User: Here is the target, an alpha/beta hydrolase: MEYSILIVPGLGDSTTGHWQDNWLHHFPNAKKVIQDNWNQPQLQDWLTNLNTTIKSIDTPIVIVAHSLAVSLVAHWSQQNDTSKIAGALLVAPADVESPAHTPEEIWNFAPIPLNKLNYPSIVITSDNDPYISVERAEYLSKNWRSRFYNVGSKGHLNFASNLGLWEEGQEILQDLLLQIAQNKK

Here is the starting nanobody: QVQLVESGGGLVQAGGSLRLSCAASGFPLSHYDMAWFRRAPGKEREFVAYIGVNGDTTEYTDSVKGRFTISRDHAKNTVSLQMNSLRPEDTAVYYCAKLYDSGPTKANYWGQGTRVTVSA

A model of the two together, with the target as the first chain:
């Protein structure tokens, strides 16, 4: 089955050195959502741009979201027809409901929708992520009906995590793709 | 109001040391990656040092590795840059910057800077 990978960066974008940027240039079928203001995200603006990008893609979509963008995808999925979404890799969700631990720029994405996702998904978490507890990430994954992977102590899985092409992340993506292929039968 | 205020600059002989400090007001440093940049006379601003939210992840431009150490103090809401074995080439205005997930190439806010002059 032919699909597009849709890279959805979080607060501040994912540029040179970030694993999402490496994946964008590594996979020929990858596209990236572009936001107007990466540093002052507004939920409605970000939803509009995500929706426009999804509508522009003619193939089934595998979403690859990081941090704030995990909440964005949950919001979008609650409000839209998800029939184009084959699955999602939801990496290092940021807990936008925790003002004690997160940047204030992302709090307008609260509350995080807890409706189940109507497509296969995997939540990836790190033991020492400063923006979410493992327990909180697992709570989100259970509500979304996502599979849940803990990759050990890898920080926020951002630029500072030095993941390169992130071979372990690609293996998890392949596992998701196998699940998607099995569900399409 | 979000503010970053750098201090600790001054005149120092080559081979000497300085410690720069960056105090944040209007936001907690514990939520952001932080960096130091510098601008030499007649040059563009360049990246110097980076520290992640956890404090365990640091990165430095090649010319300062082994000589400069970035650190953060969440209780004082400050970031510091210990500069050892200073060279005349380190002469610049030094700026503290607040970063998002994008890494050290995209600074969001910086202060007025603190001047460091290293005499031969």
């Amino acid at each position: 089955m032919e699909y597009s990978i849709l890279i959805v960066p979080g607060l501040g974008d994912s540029t040179t050195g970030h694993w999402q940027d490496n994946w964008l240039h590594h996979f020929p079928n990858a596209k990236k959502v572009i936001q107007d203001n990466w540093n002052q995200p507004q939920l409605q603006d970000w939803l509009t741009n995500l929706n426009t990008t999804i509508k522009s893609i003619d193939t089934p979509i595998v979403i690859v979201a990081h941090s704030l963008a995990v909440s964005l995808v949950a919001h979008w999925s609650q409000q839209n027809d998800t029939s184009k979404i084959a699955g999602a890799l939801l990496v290092a969700p940021a807990d936008v409901e925790s003002p004690a631990h997160t940047p204030e720029e992302i709090w307008n994405f609260a509350p995080i929708p807890l409706n189940k996702l109507n497509y296969p998904s995997i939540v990836i978490t790190s033991d020492n992520d400063p923006y979410i507890s493992v327990e909180r990430a697992e709570y989100l994954s259970k509500n979304w009906r996502s599979r849940f992977y803990n990759v050990g102590s890898k920080g926020h899985l951002n630029f500072a995590s030095n993941l390169g092409l992130w071979e372990e992340g690609q293996e998890i993506l392949q596992d998701l793709l196998l699940q998607i292929a099995q569900n399409k039968k | 109001q979000v503010q970053l205020v750098e201090s600790g600059g001054g005149l120092v002989q080559a081979g000497g040391s300085l410690r720069l400090s960056c105090a944040a007001s209007g936001f907690p440093l514990s939520h952001y990656d932080m960096a130091w940049f510098r601008r030499a006379p007649g040059k563009e601003r360049e990246f110097v040092a980076y520290i992640g939210v956890n404090g365990d992840t640091t990165e430095y431009t090649d010319s300062v590795k082994g000589r400069f150490t970035i650190s953060r103090d969440h209780a004082k809401n400050t970031v510091s840059l210990q500069m050892n074995s200073l060279r005349p080439e380190d002469t610049a205005v030094y700026y503290c910057a607040k970063l998002y997930d994008s890494g050290p190439t995209k600074a969001n806010y910086w202060g007025q800077g603190t001047r460091v002059t290293v005499s031969a």

Where do they meet?

Model: The structures and binding outcomes here are all model outputs, not measurements. The site is mostly loops. CDR1 meets the target around Ala100 to Glu105, CDR2 lies against its Pro130, Tyr131 and Ala160, and CDR3 reaches from its Leu11 loop across to its Asn158 and Phe159. Numbering is sequential along each chain, with no antibody scheme.

User: Binder Tyr50 rests on target Ala160. Is leucine in place of Tyr50 an improvement?

Model: No, it is predicted to be a large step backward, with no reliable bound pose. Leucine may be unable to cover the surface that the flat ring does. The starting sequence remains the working design.

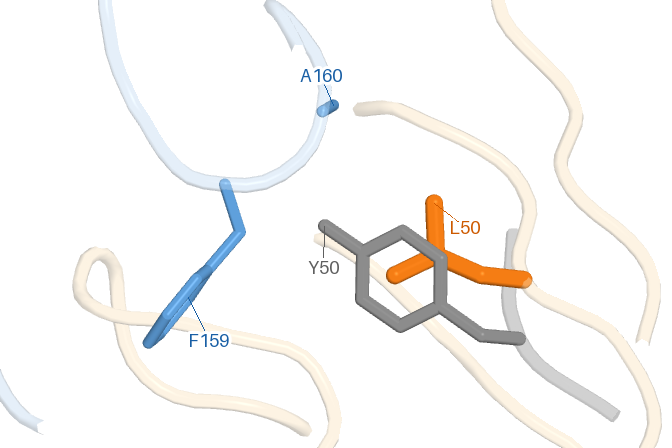
Leucine (orange) in place of Tyr50 (gray), with target Phe159 and Ala160 (blue). Dashes in these pictures mark polar contacts in a single prediction; the text counts only contacts that most of the models share.

User: Consider tryptophan in place of Tyr50, tyrosine in place of Asn54 and alanine in place of Tyr100. Asn54 grazes target Asn128, Pro130 and Gly155. Tyr100 sits against target Leu11, Gly12, Asn39 and Glu105, hydrogen-bonding to the glutamate. Is the set worth keeping?

Model: No, predicted binding declines sharply, and no convincing complex forms. Removing the well-connected Tyr100 ring is a plausible cause, though the edits can't be separated.

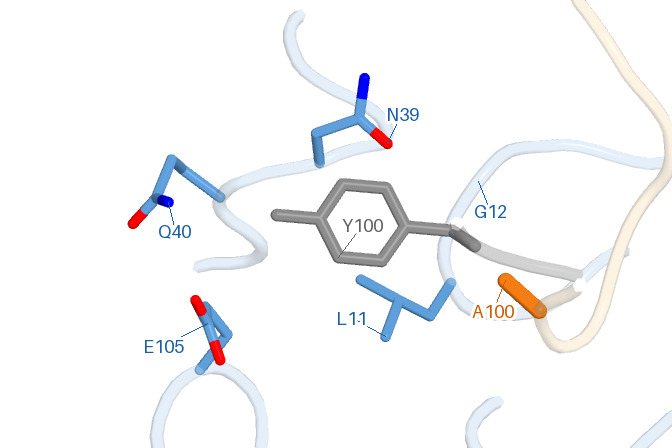
Alanine in place of Tyr100, with target Leu11, Gly12, Asn39 and Glu105.

User: What about arginine in place of Ser30, leucine in place of His31 and serine in place of Thr57? Ser30 has no lasting contact, and Thr57 touches target Ala160. His31 lies along target His101 to Pro103 and hydrogen-bonds to the backbone of target Ala100 and Thr102. Is this worth synthesizing?

Model: Likely yes: it is predicted to bind better and becomes the working design. Arg30 and Ser57 hydrogen-bond to the target backbone at Ala100 and Ala160, respectively, and binder Asp101 gains a backbone bond to target Phe159. Leu31 still touches target His101 and Thr102 but lacks histidine's side-chain bonds. The new bonds may outweigh that loss, though no single edit can take the credit.

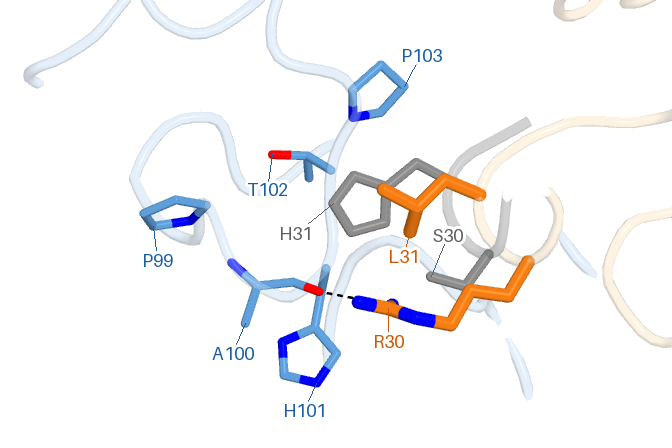
Leucine in place of His31 and arginine in place of Ser30, with target Pro99 to Pro103.

User: Take phenylalanine in place of Tyr50, methionine in place of Ser57 and leucine in place of Pro104. Tyr50 now touches target Phe159 and Ala160, Ser57 bonds to that alanine, and Pro104 meets the phenylalanine. Is this variant an improvement?

Model: No, it is a predicted step backward. Phe50 and Leu104 keep the same partners, while Met57 spreads over target Lys154, Ala160 and Ser161 without serine's hydrogen bond. Binder Asp101 loses its contact with target His66 and its bond to target Phe159. The bulkier side chains may together shift CDR3.

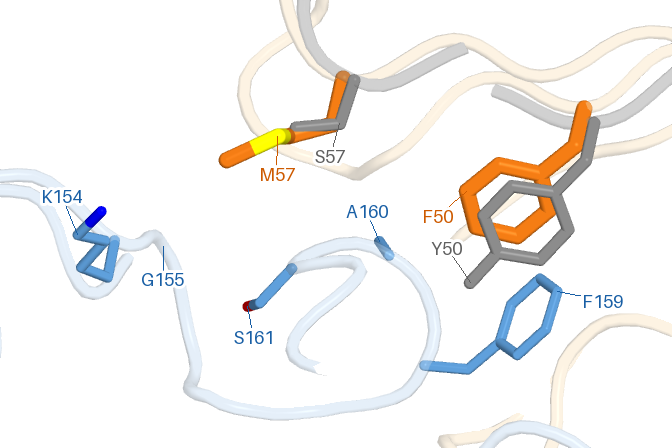
Methionine in place of Ser57 and phenylalanine in place of Tyr50, with target Lys154 and Phe159 to Ser161.

User: Binder Asn108 leans on target Asn39. Would tyrosine in place of Asn108 be worth keeping?

Model: No, modelled binding declines. The ring finds no partner beyond target Asn39, and binder Asp101 again loses its links to target His66 and Phe159, so the bulk may disturb the loop.

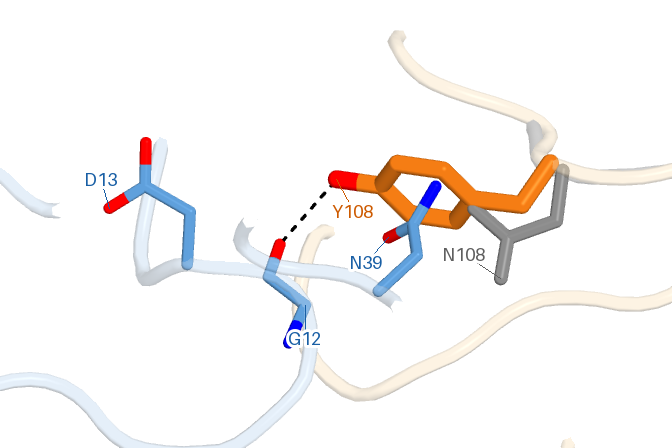
Tyrosine in place of Asn108, with target Gly12, Asp13 and Asn39.

User: Binder Gly103 only brushes target Phe159. Is serine in place of Gly103 worth synthesizing?

Model: No, it is expected to bind worse. Serine adds a hydrogen bond to target Thr15, but binder Asp101 loses those same links. Glycine may allow a backbone shape that a side chain makes harder to adopt.

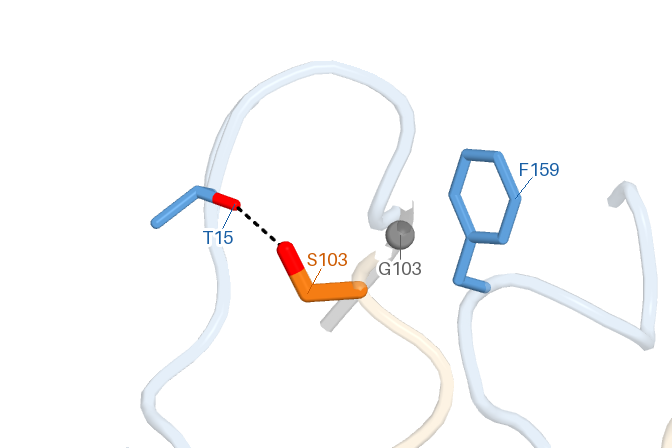
Serine in place of Gly103, with target Thr15 and Phe159.

User: Binder Tyr100 contacts target Leu11, Gly12, Asn39 and Glu105. Is arginine in place of Tyr100 an improvement?

Model: No, the prediction is far worse, with no dependable pose. Arginine could in principle pair with target Glu105, but charge apparently can't substitute for the ring's fit.

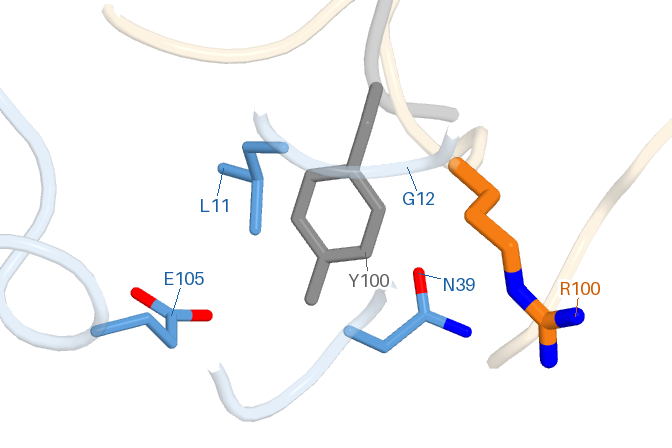
Arginine in place of Tyr100, with target Leu11, Gly12, Asn39 and Glu105.

User: Among those same neighbors, would proline in place of Tyr100 be worth keeping?

Model: No, computed binding falls steeply, and the nanobody's placement becomes uncertain. Proline has neither the aromatic ring nor the hydroxyl, and it may also bend the loop.

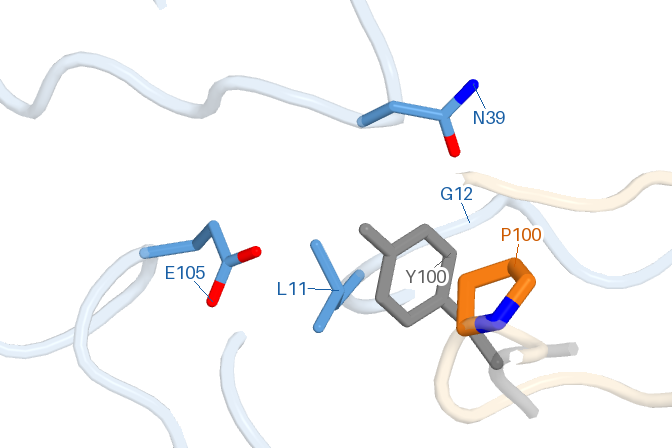
Proline in place of Tyr100, with target Leu11, Gly12, Asn39 and Glu105.

User: Binder Ser102 hydrogen-bonds to the backbone of target Gly12. Is proline in place of Ser102 worth making?

Model: No, it is predicted to bind far worse, without a clear binding mode. Proline can't donate a hydrogen bond, which probably makes it a poor match for this stretch of target backbone.

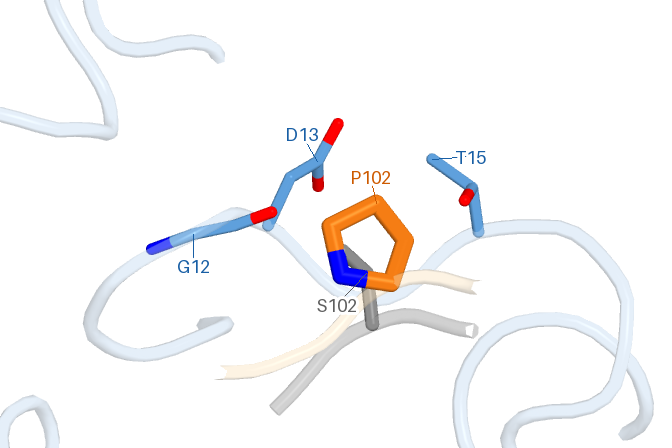
Proline in place of Ser102, with target Gly12, Asp13 and Thr15.

User: Consider isoleucine in place of Leu31, glutamate in place of Asp33 and proline in place of Asp101. Leu31 contacts target His101, Thr102 and Tyr131, and Asp33 skims target Asn158 and Ala160. Asp101 touches target His66 and bonds to target Asn158 and Phe159. Is this an improvement?

Model: No, it is a large predicted setback, leaving no trustworthy pose. Proline may break the bonding at binder position 101, but the other edits could contribute.

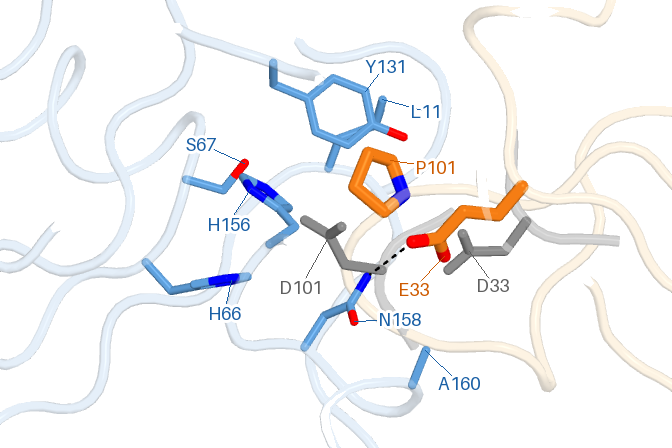
Proline in place of Asp101 and glutamate in place of Asp33, with target His66, Asn158 and Ala160.

User: Given those contacts, would serine in place of Asp101 alone be worth keeping?

Model: No, predicted binding declines. Serine still bonds to target Asn158 but loses target His66 and Phe159, and the salt bridge from binder Lys106 to target Asp13 disappears. Aspartate's reach or charge seems to help seat CDR3.

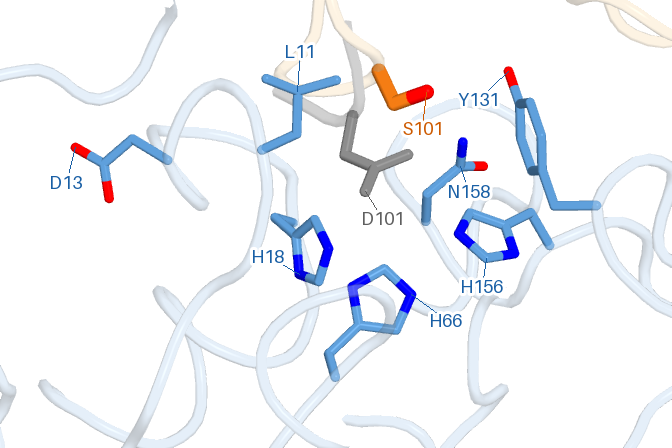
Serine in place of Asp101, with target Asp13, His66 and Asn158.

User: What about arginine in place of Gly52, alanine in place of Ser57 and valine in place of Thr105? Gly52 just reaches target Ala160, Ser57 bonds to it, and Thr105 bonds to target Thr15. Is this worth synthesizing?

Model: No, it is expected to bind far worse, and no credible pose emerges. Crowding by arginine or the loss of either hydroxyl could be responsible.

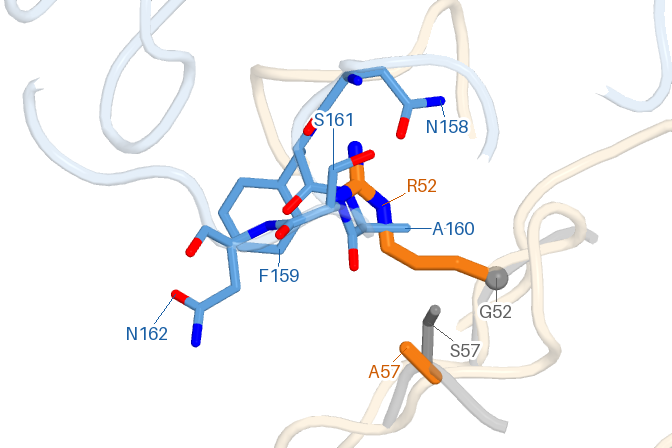
Arginine in place of Gly52 and alanine in place of Ser57, laid onto the earlier design's pose, with target Asn158 to Asn162.

User: Binder Leu31 rests on target His101 and Thr102, and its backbone bonds to target Tyr131. Is histidine in place of Leu31 an improvement?

Model: Yes, it is a predicted improvement and joins the working design. The restored histidine keeps those contacts, reaches target Pro103 and bonds to the backbone of target His101. Binder Arg30 loses its bond, but the target backbone gains bonds at Ala160 from binder Tyr50, and at Asp13 and Thr15 from binder Ser102. A ring that both packs and hydrogen-bonds seems to suit this loop, so the earlier gain probably comes from Arg30, Ser57 or both.

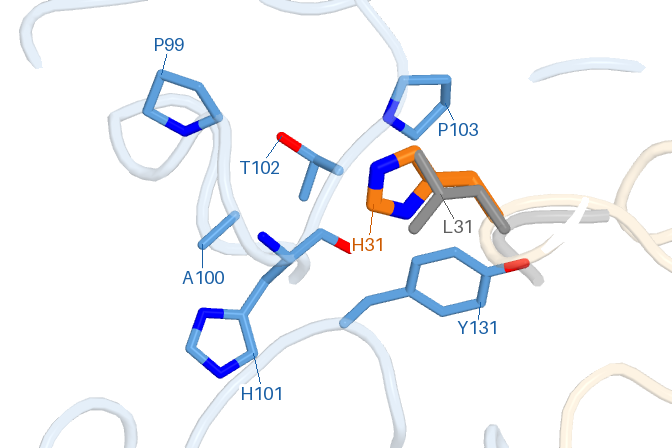
Histidine in place of Leu31, with target Pro99 to Pro103 and Tyr131.

User: Binder Gly103 still has only a glancing contact with target Phe159. Would arginine in place of Gly103 be worth keeping?

Model: No, modelled binding drops greatly, and the complex has no well-defined arrangement. Together with the serine variant, this suggests that the position needs glycine's small size or flexibility.

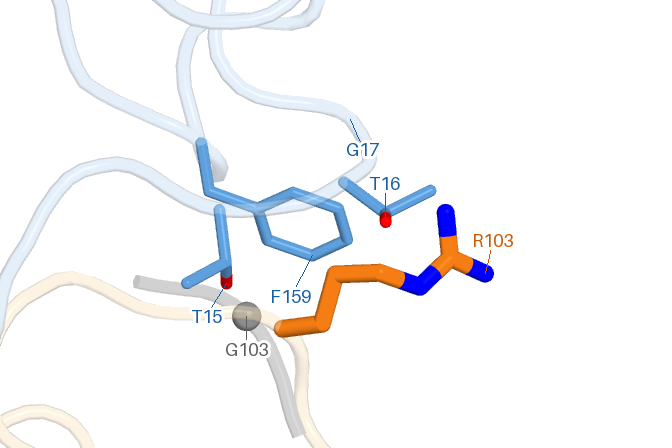
Arginine in place of Gly103, with target Thr15 to Gly17 and Phe159.

User: Binder Asn54 now hydrogen-bonds to the backbone of target Asn128. Is leucine in place of Asn54 worth synthesizing?

Model: Likely yes: it is predicted to bind better and is carried forward. Leucine gives up that bond and settles against target Pro130, while binder Tyr50 loses its bond to target Ala160. Covering the nonpolar proline ring probably more than repays those losses.

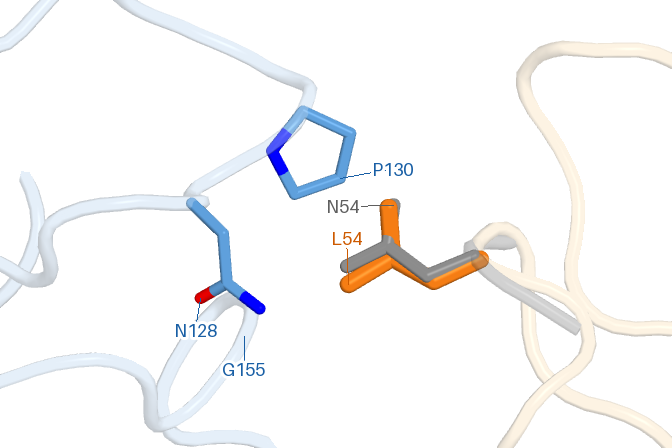
Leucine in place of Asn54, with target Asn128, Pro130 and Gly155.

User: Which design ranks best overall?

Model: The one carrying Arg30, Leu54 and Ser57: QVQLVESGGGLVQAGGSLRLSCAASGFPLRHYDMAWFRRAPGKEREFVAYIGVLGDSTEYTDSVKGRFTISRDHAKNTVSLQMNSLRPEDTAVYYCAKLYDSGPTKANYWGQGTRVTVSA

It is predicted to bind far better than the start, with moderate confidence in the modelled interface.

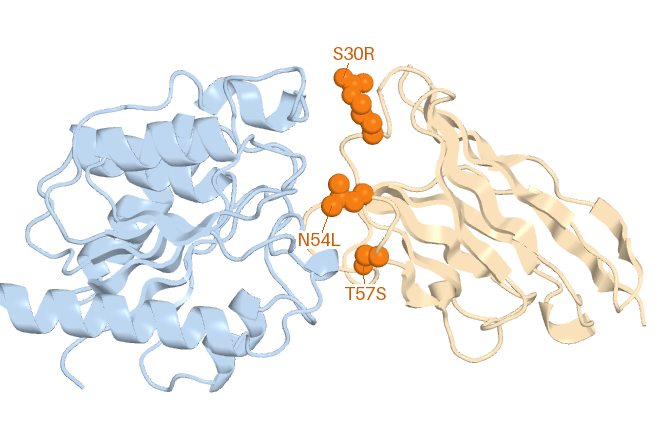
The final complex, with the target pale blue, the binder pale orange and side chains that differ from the start as orange spheres.

User: What does this target want from a binder?

Model: The predictions favor a closely fitted CDR3: Tyr100 with its ring against the target's Leu11 loop and a bond to target Glu105, Asp101 against target His66 and Asn158, a hydroxyl at 102 for the target backbone, and glycine at 103. Binder Lys98 and Lys106 pair with target Glu105 and Asp13, though no variant edits them.

Elsewhere on the binder, they favor histidine at 31, tyrosine at 50 beside target Phe159 and Ala160, and nonpolar leucine at 54 over target Pro130. Arg30 and Ser57 are supported only as a pair. They disfavor proline at binder positions 100 and 102, added bulk at 103 or 108, and trading the ring at 50 or 100 for a nonaromatic side chain.